# Fitting a nanobody to a Bacteroidales polyketide cyclase family protein

A protein surface that mixes hydrophobic side chains with exposed polar groups poses a double problem: a binder must fit its shape and also make up for the hydrogen bonds to water that it displaces. Here that surface belongs to a Bacteroidales protein of the polyketide cyclase / dehydrase and lipid transport family, and the binder is a nanobody. Every structure and binding outcome below is a computational prediction, not a measurement.

Target sequence: MSTFKSDERSISASLATVYGRLSDTEGLQRLADGIPAELKEKADIRIDGDNFTLSTPQVGDISFKVSKRVPNERIRLETTSSPLPFSIDIALSAENESETKIRVETKIELNPIIKPMISKPIQNMTDKFAEFLATIQY

Starting nanobody: QVQLQESGGGLVEAGGSLRLSCLGSGLTSPPPIMGWFRQAPGKEREFVASIFLSGSSTNYADSVKGRFTISRDNAKNTVYLQMSSLKPEDTAVYYCAGLQYRGEIVWGQGTQVTVSS

Here is the predicted structure of the unmutated complex.
Amino acid sequence: MSTFKSDERSISASLATVYGRLSDTEGLQRLADGIPAELKEKADIRIDGDNFTLSTPQVGDISFKVSKRVPNERIRLETTSSPLPFSIDIALSAENESETKIRVETKIELNPIIKPMISKPIQNMTDKFAEFLATIQY
Amino acid sequence: QVQLQESGGGLVEAGGSLRLSCLGSGLTSPPPIMGWFRQAPGKEREFVASIFLSGSSTNYADSVKGRFTISRDNAKNTVYLQMSSLKPEDTAVYYCAGLQYRGEIVWGQGTQVTVSS
Repeated sequence: MSTFKSDERSISASLATVYGRLSDTEGLQRLADGIPAELKEKADIRIDGDNFTLSTPQVGDISFKVSKRVPNERIRLETTSSPLPFSIDIALSAENESETKIRVETKIELNPIIKPMISKPIQNMTDKFAEFLATIQY
Repeated sequence: QVQLQESGGGLVEAGGSLRLSCLGSGLTSPPPIMGWFRQAPGKEREFVASIFLSGSSTNYADSVKGRFTISRDNAKNTVYLQMSSLKPEDTAVYYCAGLQYRGEIVWGQGTQVTVSS
């Protein structure tokens, strides 16, 4: 199990507001909007409840689900169909009554031979997703 | 059937340079990540360098940083490893590898690099 963590980033909104926006009925769409532009260029995205599928010509279908919601603390996405299974945790905490800290953690099983090949790309995508989440309007 | 074929290996004196090439065939699209590994006699295969599809992200083993450069030409389905300041410790069979969309690695057959003192 390899874990990749972003830096913490601050959001000018209360913890309850941030968690609510990411976990409400539109929350999965907001998370999907953070998919890197390189993947979105020819991607087709379908959302159904807590599930979404990203369809690309390059890698085929990658499906995710929201697998865990811990109120005001954590939202977990897990792949349900992927070339390389992984999970993403969105960790939230209060900085104060009106500010929230957010961090993204990606967990993936990598054997020692493959790990050095793809660790940097995975870290970069983890960081970019955290950057995106800090820039959306809450 | 995807195939990778290395070339450019050979015998070179310490301090010298070589450029390895890896030609891919049977690909409908370039692998998102390509890389080089090496295996010295009696040792396990070890990572040397990798490069992302866009060419903007590269990664190197500490033992080769500053001396080796990986690049790729997607139009030619070719990945290169420019090796400089070669040392006897760099002697190995060098393998090209591609990480495919299902997470499988395709390996080349290898090219021998021998660095003499």

Numbering runs sequentially along each chain and follows no antibody scheme. Residues belong to the binder unless marked as the target's.

At the start, framework residues F37, F47 and W107 together cover target I113, P116 and M117. Among the binding loops, CDR1 places I33 against target I118, and CDR3 places I105 against target I114. In CDR2, F52 meets target P121, while S50 and N59 hydrogen-bond to the backbone of target M117 and P116, respectively. Each variant is built from, and compared with, the best design so far, called the working design.

## The CDR2 and CDR3 loops

Problem: How does the starting design respond to L53→E/Y101→F?

Solution: The variant comes out about level in the prediction and is not kept. Position 53 only grazes target Q58 either way. F101 settles against target P83, which tyrosine merely brushes, and I105 reaches target I113, with no clear benefit.

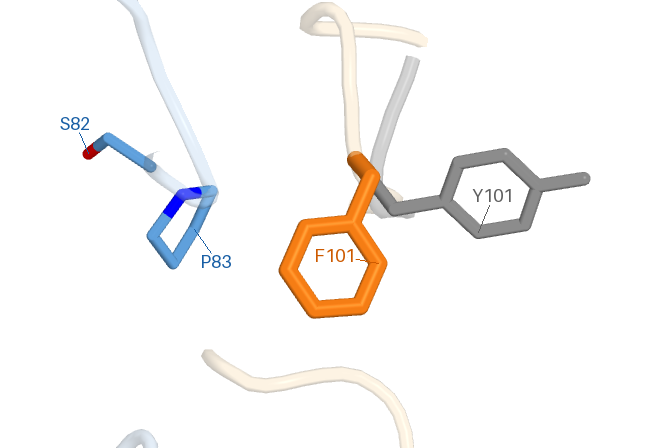
Y101→F near target S82 and P83, with the old binder overlaid on the new pose; the old side chain is gray, the new one orange and the target's residues blue. Each close-up shows one of several predicted models, with close polar atoms joined by dashes; the text goes by what most predictions agree on, which may be fewer bonds.

Problem: What does L99→W/G103→I do in CDR3?

Solution: It comes out behind in the prediction. Beforehand, L99 lightly touches target M117 and I118, and G103 skims target P83, L84 and I114. The variant cannot be placed reliably, perhaps because one or both larger residues crowd the interface.

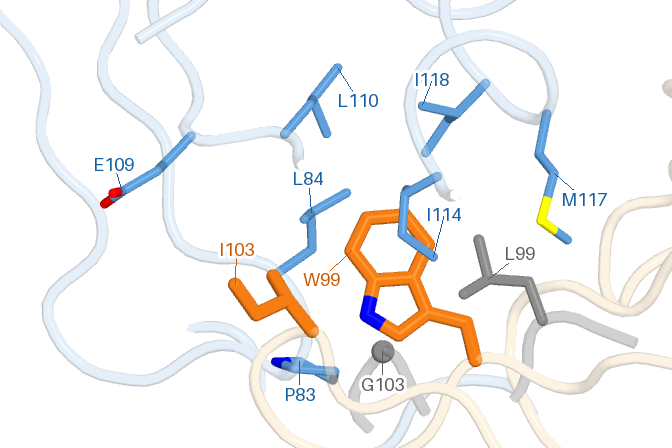
L99→W/G103→I with target P83, L84, I114, M117 and I118.

Problem: Where does F52→L/S54→G/Y101→W land?

Solution: Ahead in the prediction, so it becomes the working design. L52 retains the contact with target P121 and adds target Q58 and V59. Where S54 has no stable contact, G54 makes a hydrogen bond between its backbone and that of target Q58, and S56 bonds to the same glutamine. W101 lies against target S82 and P83. Both loops seem better engaged, but no single change can take the credit.

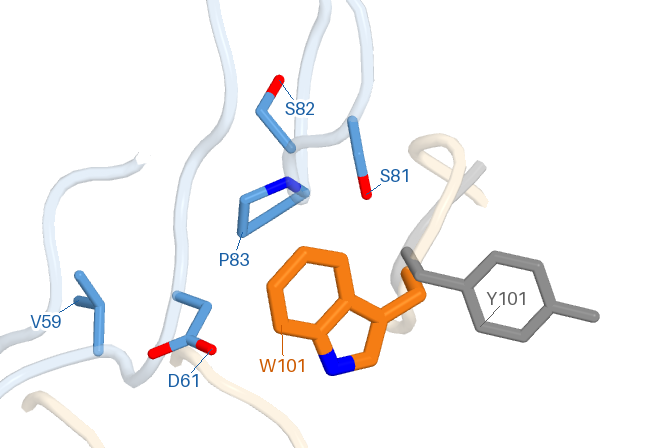
Y101→W near target V59, S82 and P83, with the old binder overlaid on the new pose.

Problem: What follows from L52→V alone?

Solution: The prediction puts it behind, and leucine stays. Valine holds target P121 but misses target Q58 and V59. T58 gains a backbone hydrogen bond to target K120, yet L53 leaves target V59 and G54 loses its backbone bond. Valine's shorter reach, or its branch next to the backbone, may unsettle the loop.

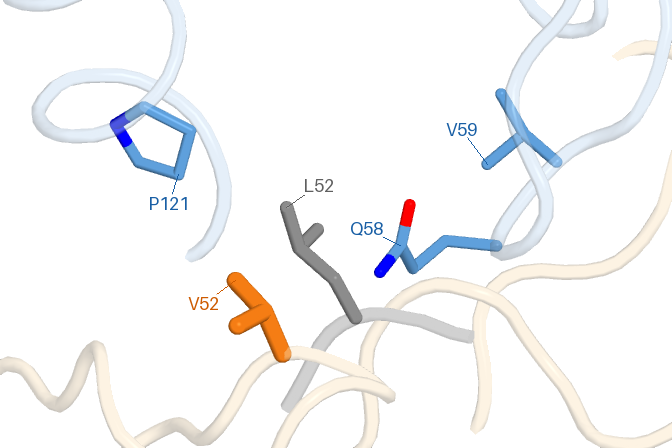
L52→V with target Q58, V59 and P121.

Problem: How does S50→N fare in CDR2?

Solution: It runs about even in the prediction, so serine remains. Asparagine likewise rests on target M117 and bonds to its backbone. Hydrogen bonds from S56, N59 and R102 to the target disappear, and the contacts do not explain why that costs so little.

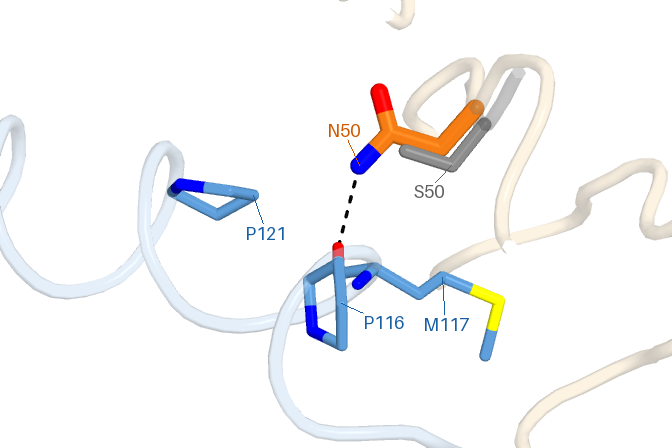
S50→N with target P116, M117 and P121.

Problem: What is the combined effect of S50→Y/G54→Q/W101→Y?

Solution: This variant falls behind in the prediction. Y50 touches target M117 and P121 but forfeits serine's hydrogen bond. The S56 and N59 bonds also vanish, as does the contact of F47 with target M117. Q54 preserves the backbone bond to target Q58, and Y101 still covers target S82 and P83. Added bulk in CDR2 is a plausible cause, though the changes are not separated.

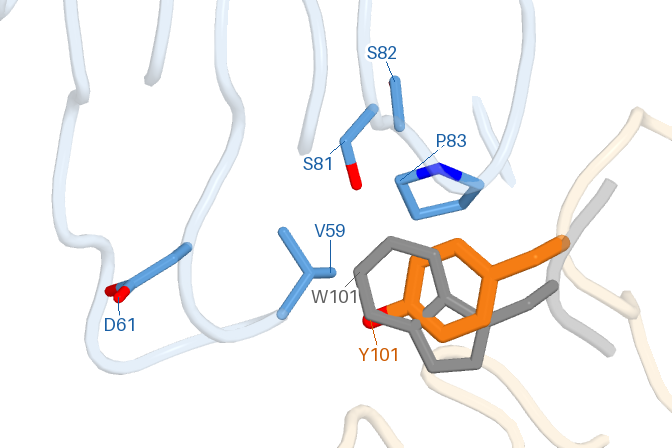
W101→Y with target V59, S82 and P83.

Problem: What happens with I105→R in CDR3?

Solution: It comes out far behind in the prediction. I105 sits against target I114, whereas the arginine variant has no dependable binding pose. A charged group is probably a poor partner for this hydrophobic spot, since burying it means stripping away water.

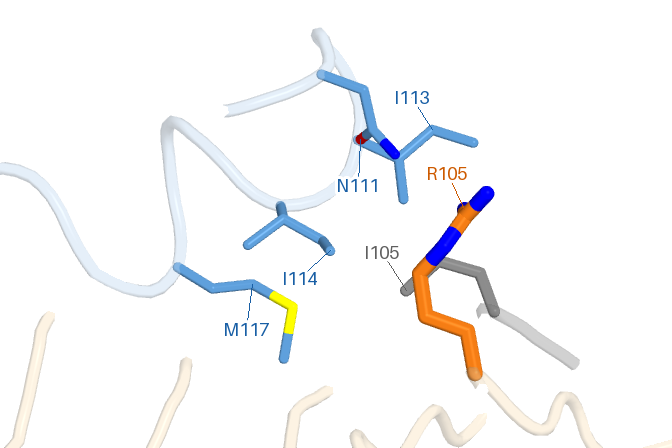
I105→R with target N111, I113, I114 and M117.

Problem: How does T58→E in CDR2 compare?

Solution: The prediction is essentially a tie, and threonine is retained. Neither residue contacts the target steadily, which may be why a charge is tolerated here. The bond from S56 to target Q58 is lost without evident penalty.

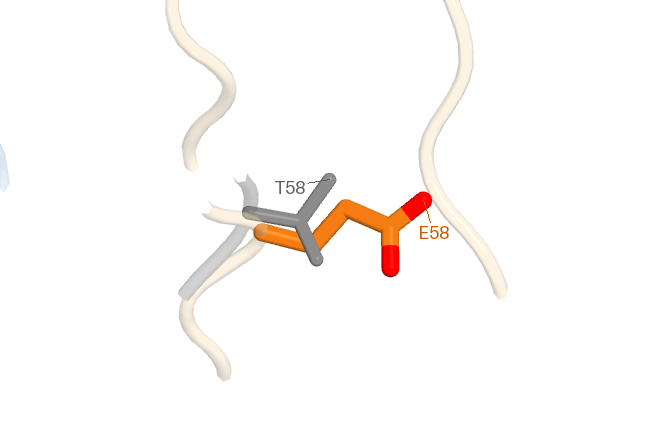
T58→E, with no target residue near enough to be drawn.

Problem: What comes of G54→A/T58→I/L99→I?

Solution: The variant ends up behind in the prediction. I99 keeps target L84 and adds target I114 and M117, while position 58 remains disengaged. A54 touches target Q58, but the hydrogen bonds to that residue from positions 53, 54 and 56 are gone. Their loss may outweigh the extra hydrophobic contact.

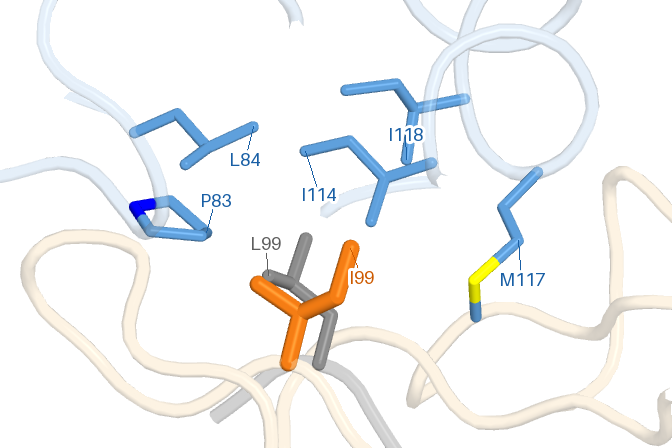
L99→I with target L84, I114, M117 and I118.

Problem: Where does L53→S/N59→L/R102→V stand?

Solution: Far behind in the prediction. L53, N59 and R102 hydrogen-bond to the backbone of target Q58, P116 and P83, respectively, and their replacements make glancing contact at most. The binder shifts, G54 loses its bond too, and new contacts, such as S29 with target Q58, apparently fail to compensate.

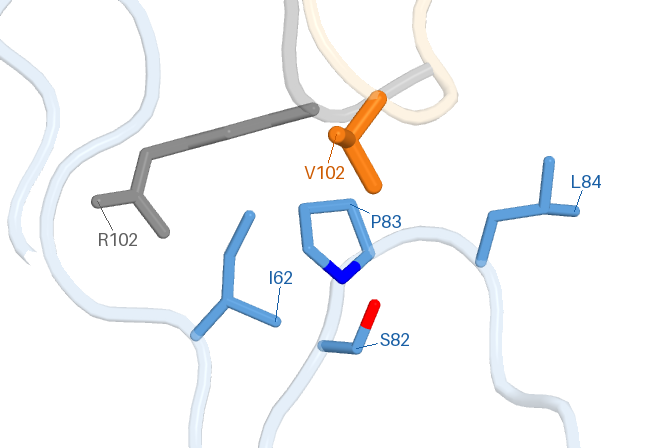
R102→V near target I62, S82, P83 and L84, with the old binder overlaid on the new pose.

Problem: What about L53→S/N59→R?

Solution: This pair also trails far behind in the prediction, with no trustworthy pose. In the working design, L53 and N59 supply their hydrogen bonds and lean on target V59 and K120, respectively. Serine may offer too little surface, and arginine may repel the target lysine, but neither effect is isolated.

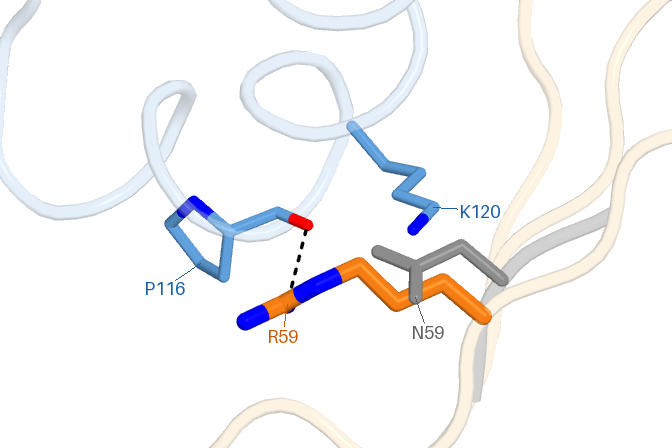
N59→R with target P116 and K120.

Problem: How does T58→E/G103→L turn out?

Solution: It finishes roughly level in the prediction and is not adopted. L103 trades glycine's backbone bond with target P83 for contact with target L84, and E58 gains a backbone hydrogen bond to target K120. As the binder moves, L99 reaches target I114 and M117, but S50 loses its hydrogen bond. Gains and losses seem to cancel.

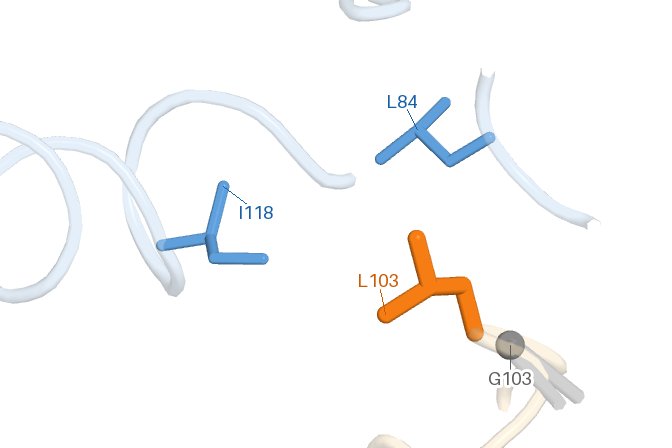
G103→L near target L84 and I118, with the old binder overlaid on the new pose.

## CDR1 and CDR2 around the target helix

Problem: What does I33→Q do in CDR1?

Solution: The prediction places it far behind. I33 rests on target M117 in the working design, and with glutamine no convincing complex emerges. A polar amide probably finds no suitable partner on this oily face of the helix.

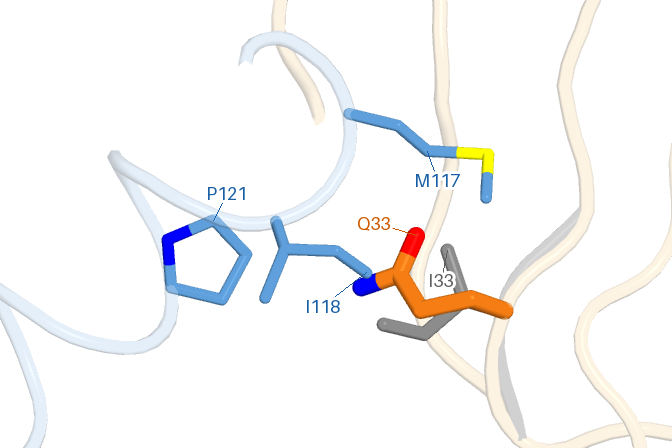
I33→Q near target M117, I118 and P121, with the variant overlaid on the earlier design's pose.

Problem: How does L53→M/S57→I fare in CDR2?

Solution: It comes out ahead in the prediction, and both changes enter the working design. M53 keeps leucine's backbone bond to target Q58 and contact with target V59, and now also lies against the glutamine. I57 presses on target Q58 and P121, where serine only skims the former. I105 also picks up target I113. The pair probably helps by burying more surface around an existing hydrogen bond.

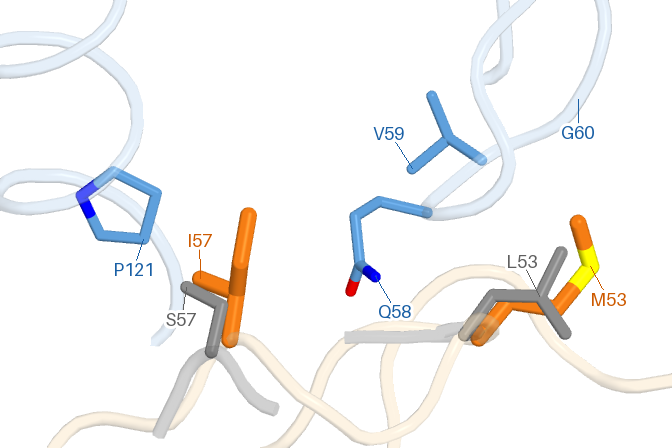
L53→M/S57→I with target Q58, V59, G60 and P121.

Problem: What results from I33→L?

Solution: Leucine moves ahead in the prediction and is carried forward. It retains target M117 and I118 and adds target I114, suggesting that the same hydrophobic bulk fits better with a different branch point. Elsewhere, N59 gains target P121, while W101 loses target S82 and R102 its backbone bond with target P83.

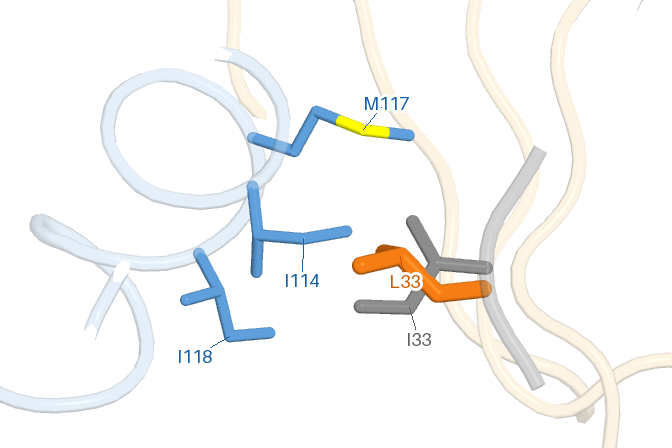
I33→L with target I114, M117 and I118.

Problem: What happens when G54→S restores the starting residue?

Solution: The variant drops far behind in the prediction. Serine keeps the backbone bond to target Q58 and even adds contact there, so its own contacts do not explain the result. N59 gains a bond to target K120, but S56 loses target Q58, I57 loses target P121 and L33 loses target I114. Glycine may allow a loop shape that other residues strain, consistent with the variants carrying alanine or glutamine here.

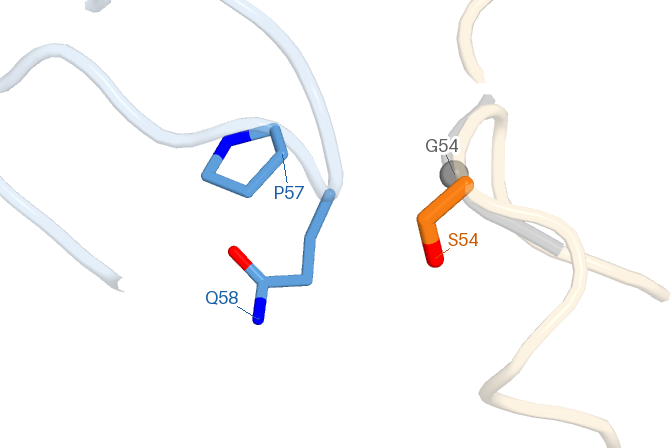
G54→S with target P57 and Q58.

Problem: How does CDR1 respond to L33→G/G35→F?

Solution: This variant lands far behind in the prediction, and its placement on the target is uncertain. Glycine removes the side chain that spans target I114, M117 and I118, while phenylalanine adds a ring where G35 just brushes target M117. A cavity, a clash or both could be responsible.

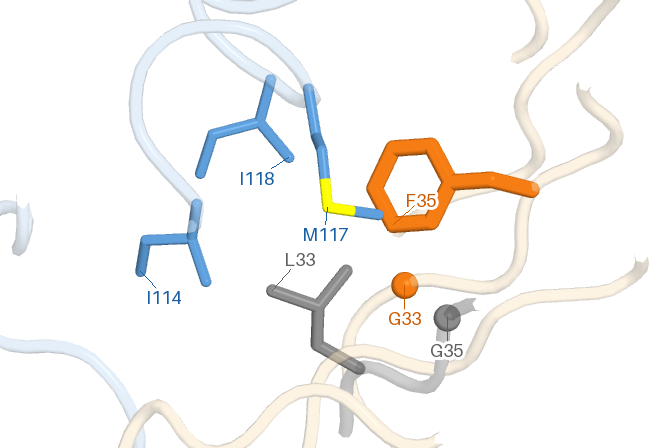
L33→G/G35→F with target I114, M117 and I118.

Problem: Where does L52→I in CDR2 come out?

Solution: Behind in the prediction, so leucine is kept. L52 contacts target I118 in the working design, whereas isoleucine meets target Q58 and P121, and both L33 and L99 lose target I114. As with valine, branching next to the backbone may seat the binder less well.

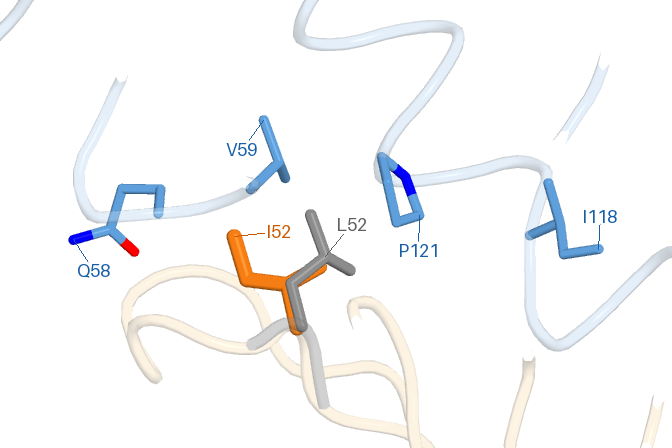
L52→I with target Q58, V59, I118 and P121.

## The whole interface

The best design overall carries I33→L/F52→L/L53→M/S54→G/S57→I/Y101→W. It comes out far ahead of the start in the prediction, and its interface is modelled with confidence.

Final nanobody: QVQLQESGGGLVEAGGSLRLSCLGSGLTSPPPLMGWFRQAPGKEREFVASILMGGSITNYADSVKGRFTISRDNAKNTVYLQMSSLKPEDTAVYYCAGLQWRGEIVWGQGTQVTVSS

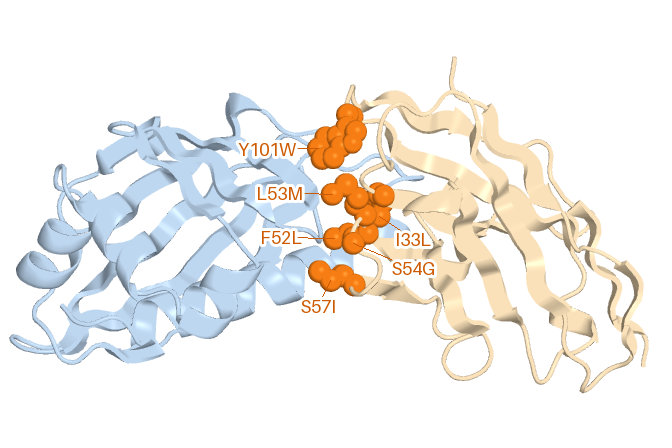
The final complex, with the target pale blue, the binder pale orange and side chains that differ from the start as orange spheres.

The predictions favor a hydrophobic cover over target I113, I114, P116, M117 and I118. Aromatic F37, F47 and W107 provide it from the framework, joined by aliphatic L33, L52, L99 and I105. Shape matters as well, since leucine is preferred to isoleucine at both 33 and 52. To one side, P32 and W101 set their rings against target P83.

In CDR2, the favored arrangement has M53 and G54 pairing their backbones with that of target Q58, while the hydrophobic side chains of M53 and I57 cover target V59 and P121. Small polar residues at 50 and 59 bond to the backbone of the target helix. Position 58 tolerates glutamate, and the S56 hydrogen bond appears dispensable.

The predictions argue against arginine at 105, glutamine at 33, valine or isoleucine at 52, and replacing glycine at 54. With less certainty, because the changes come in groups, they also discourage glycine at 33, large aromatics at 35, 50 or 99, and serine at 53 combined with the loss of N59.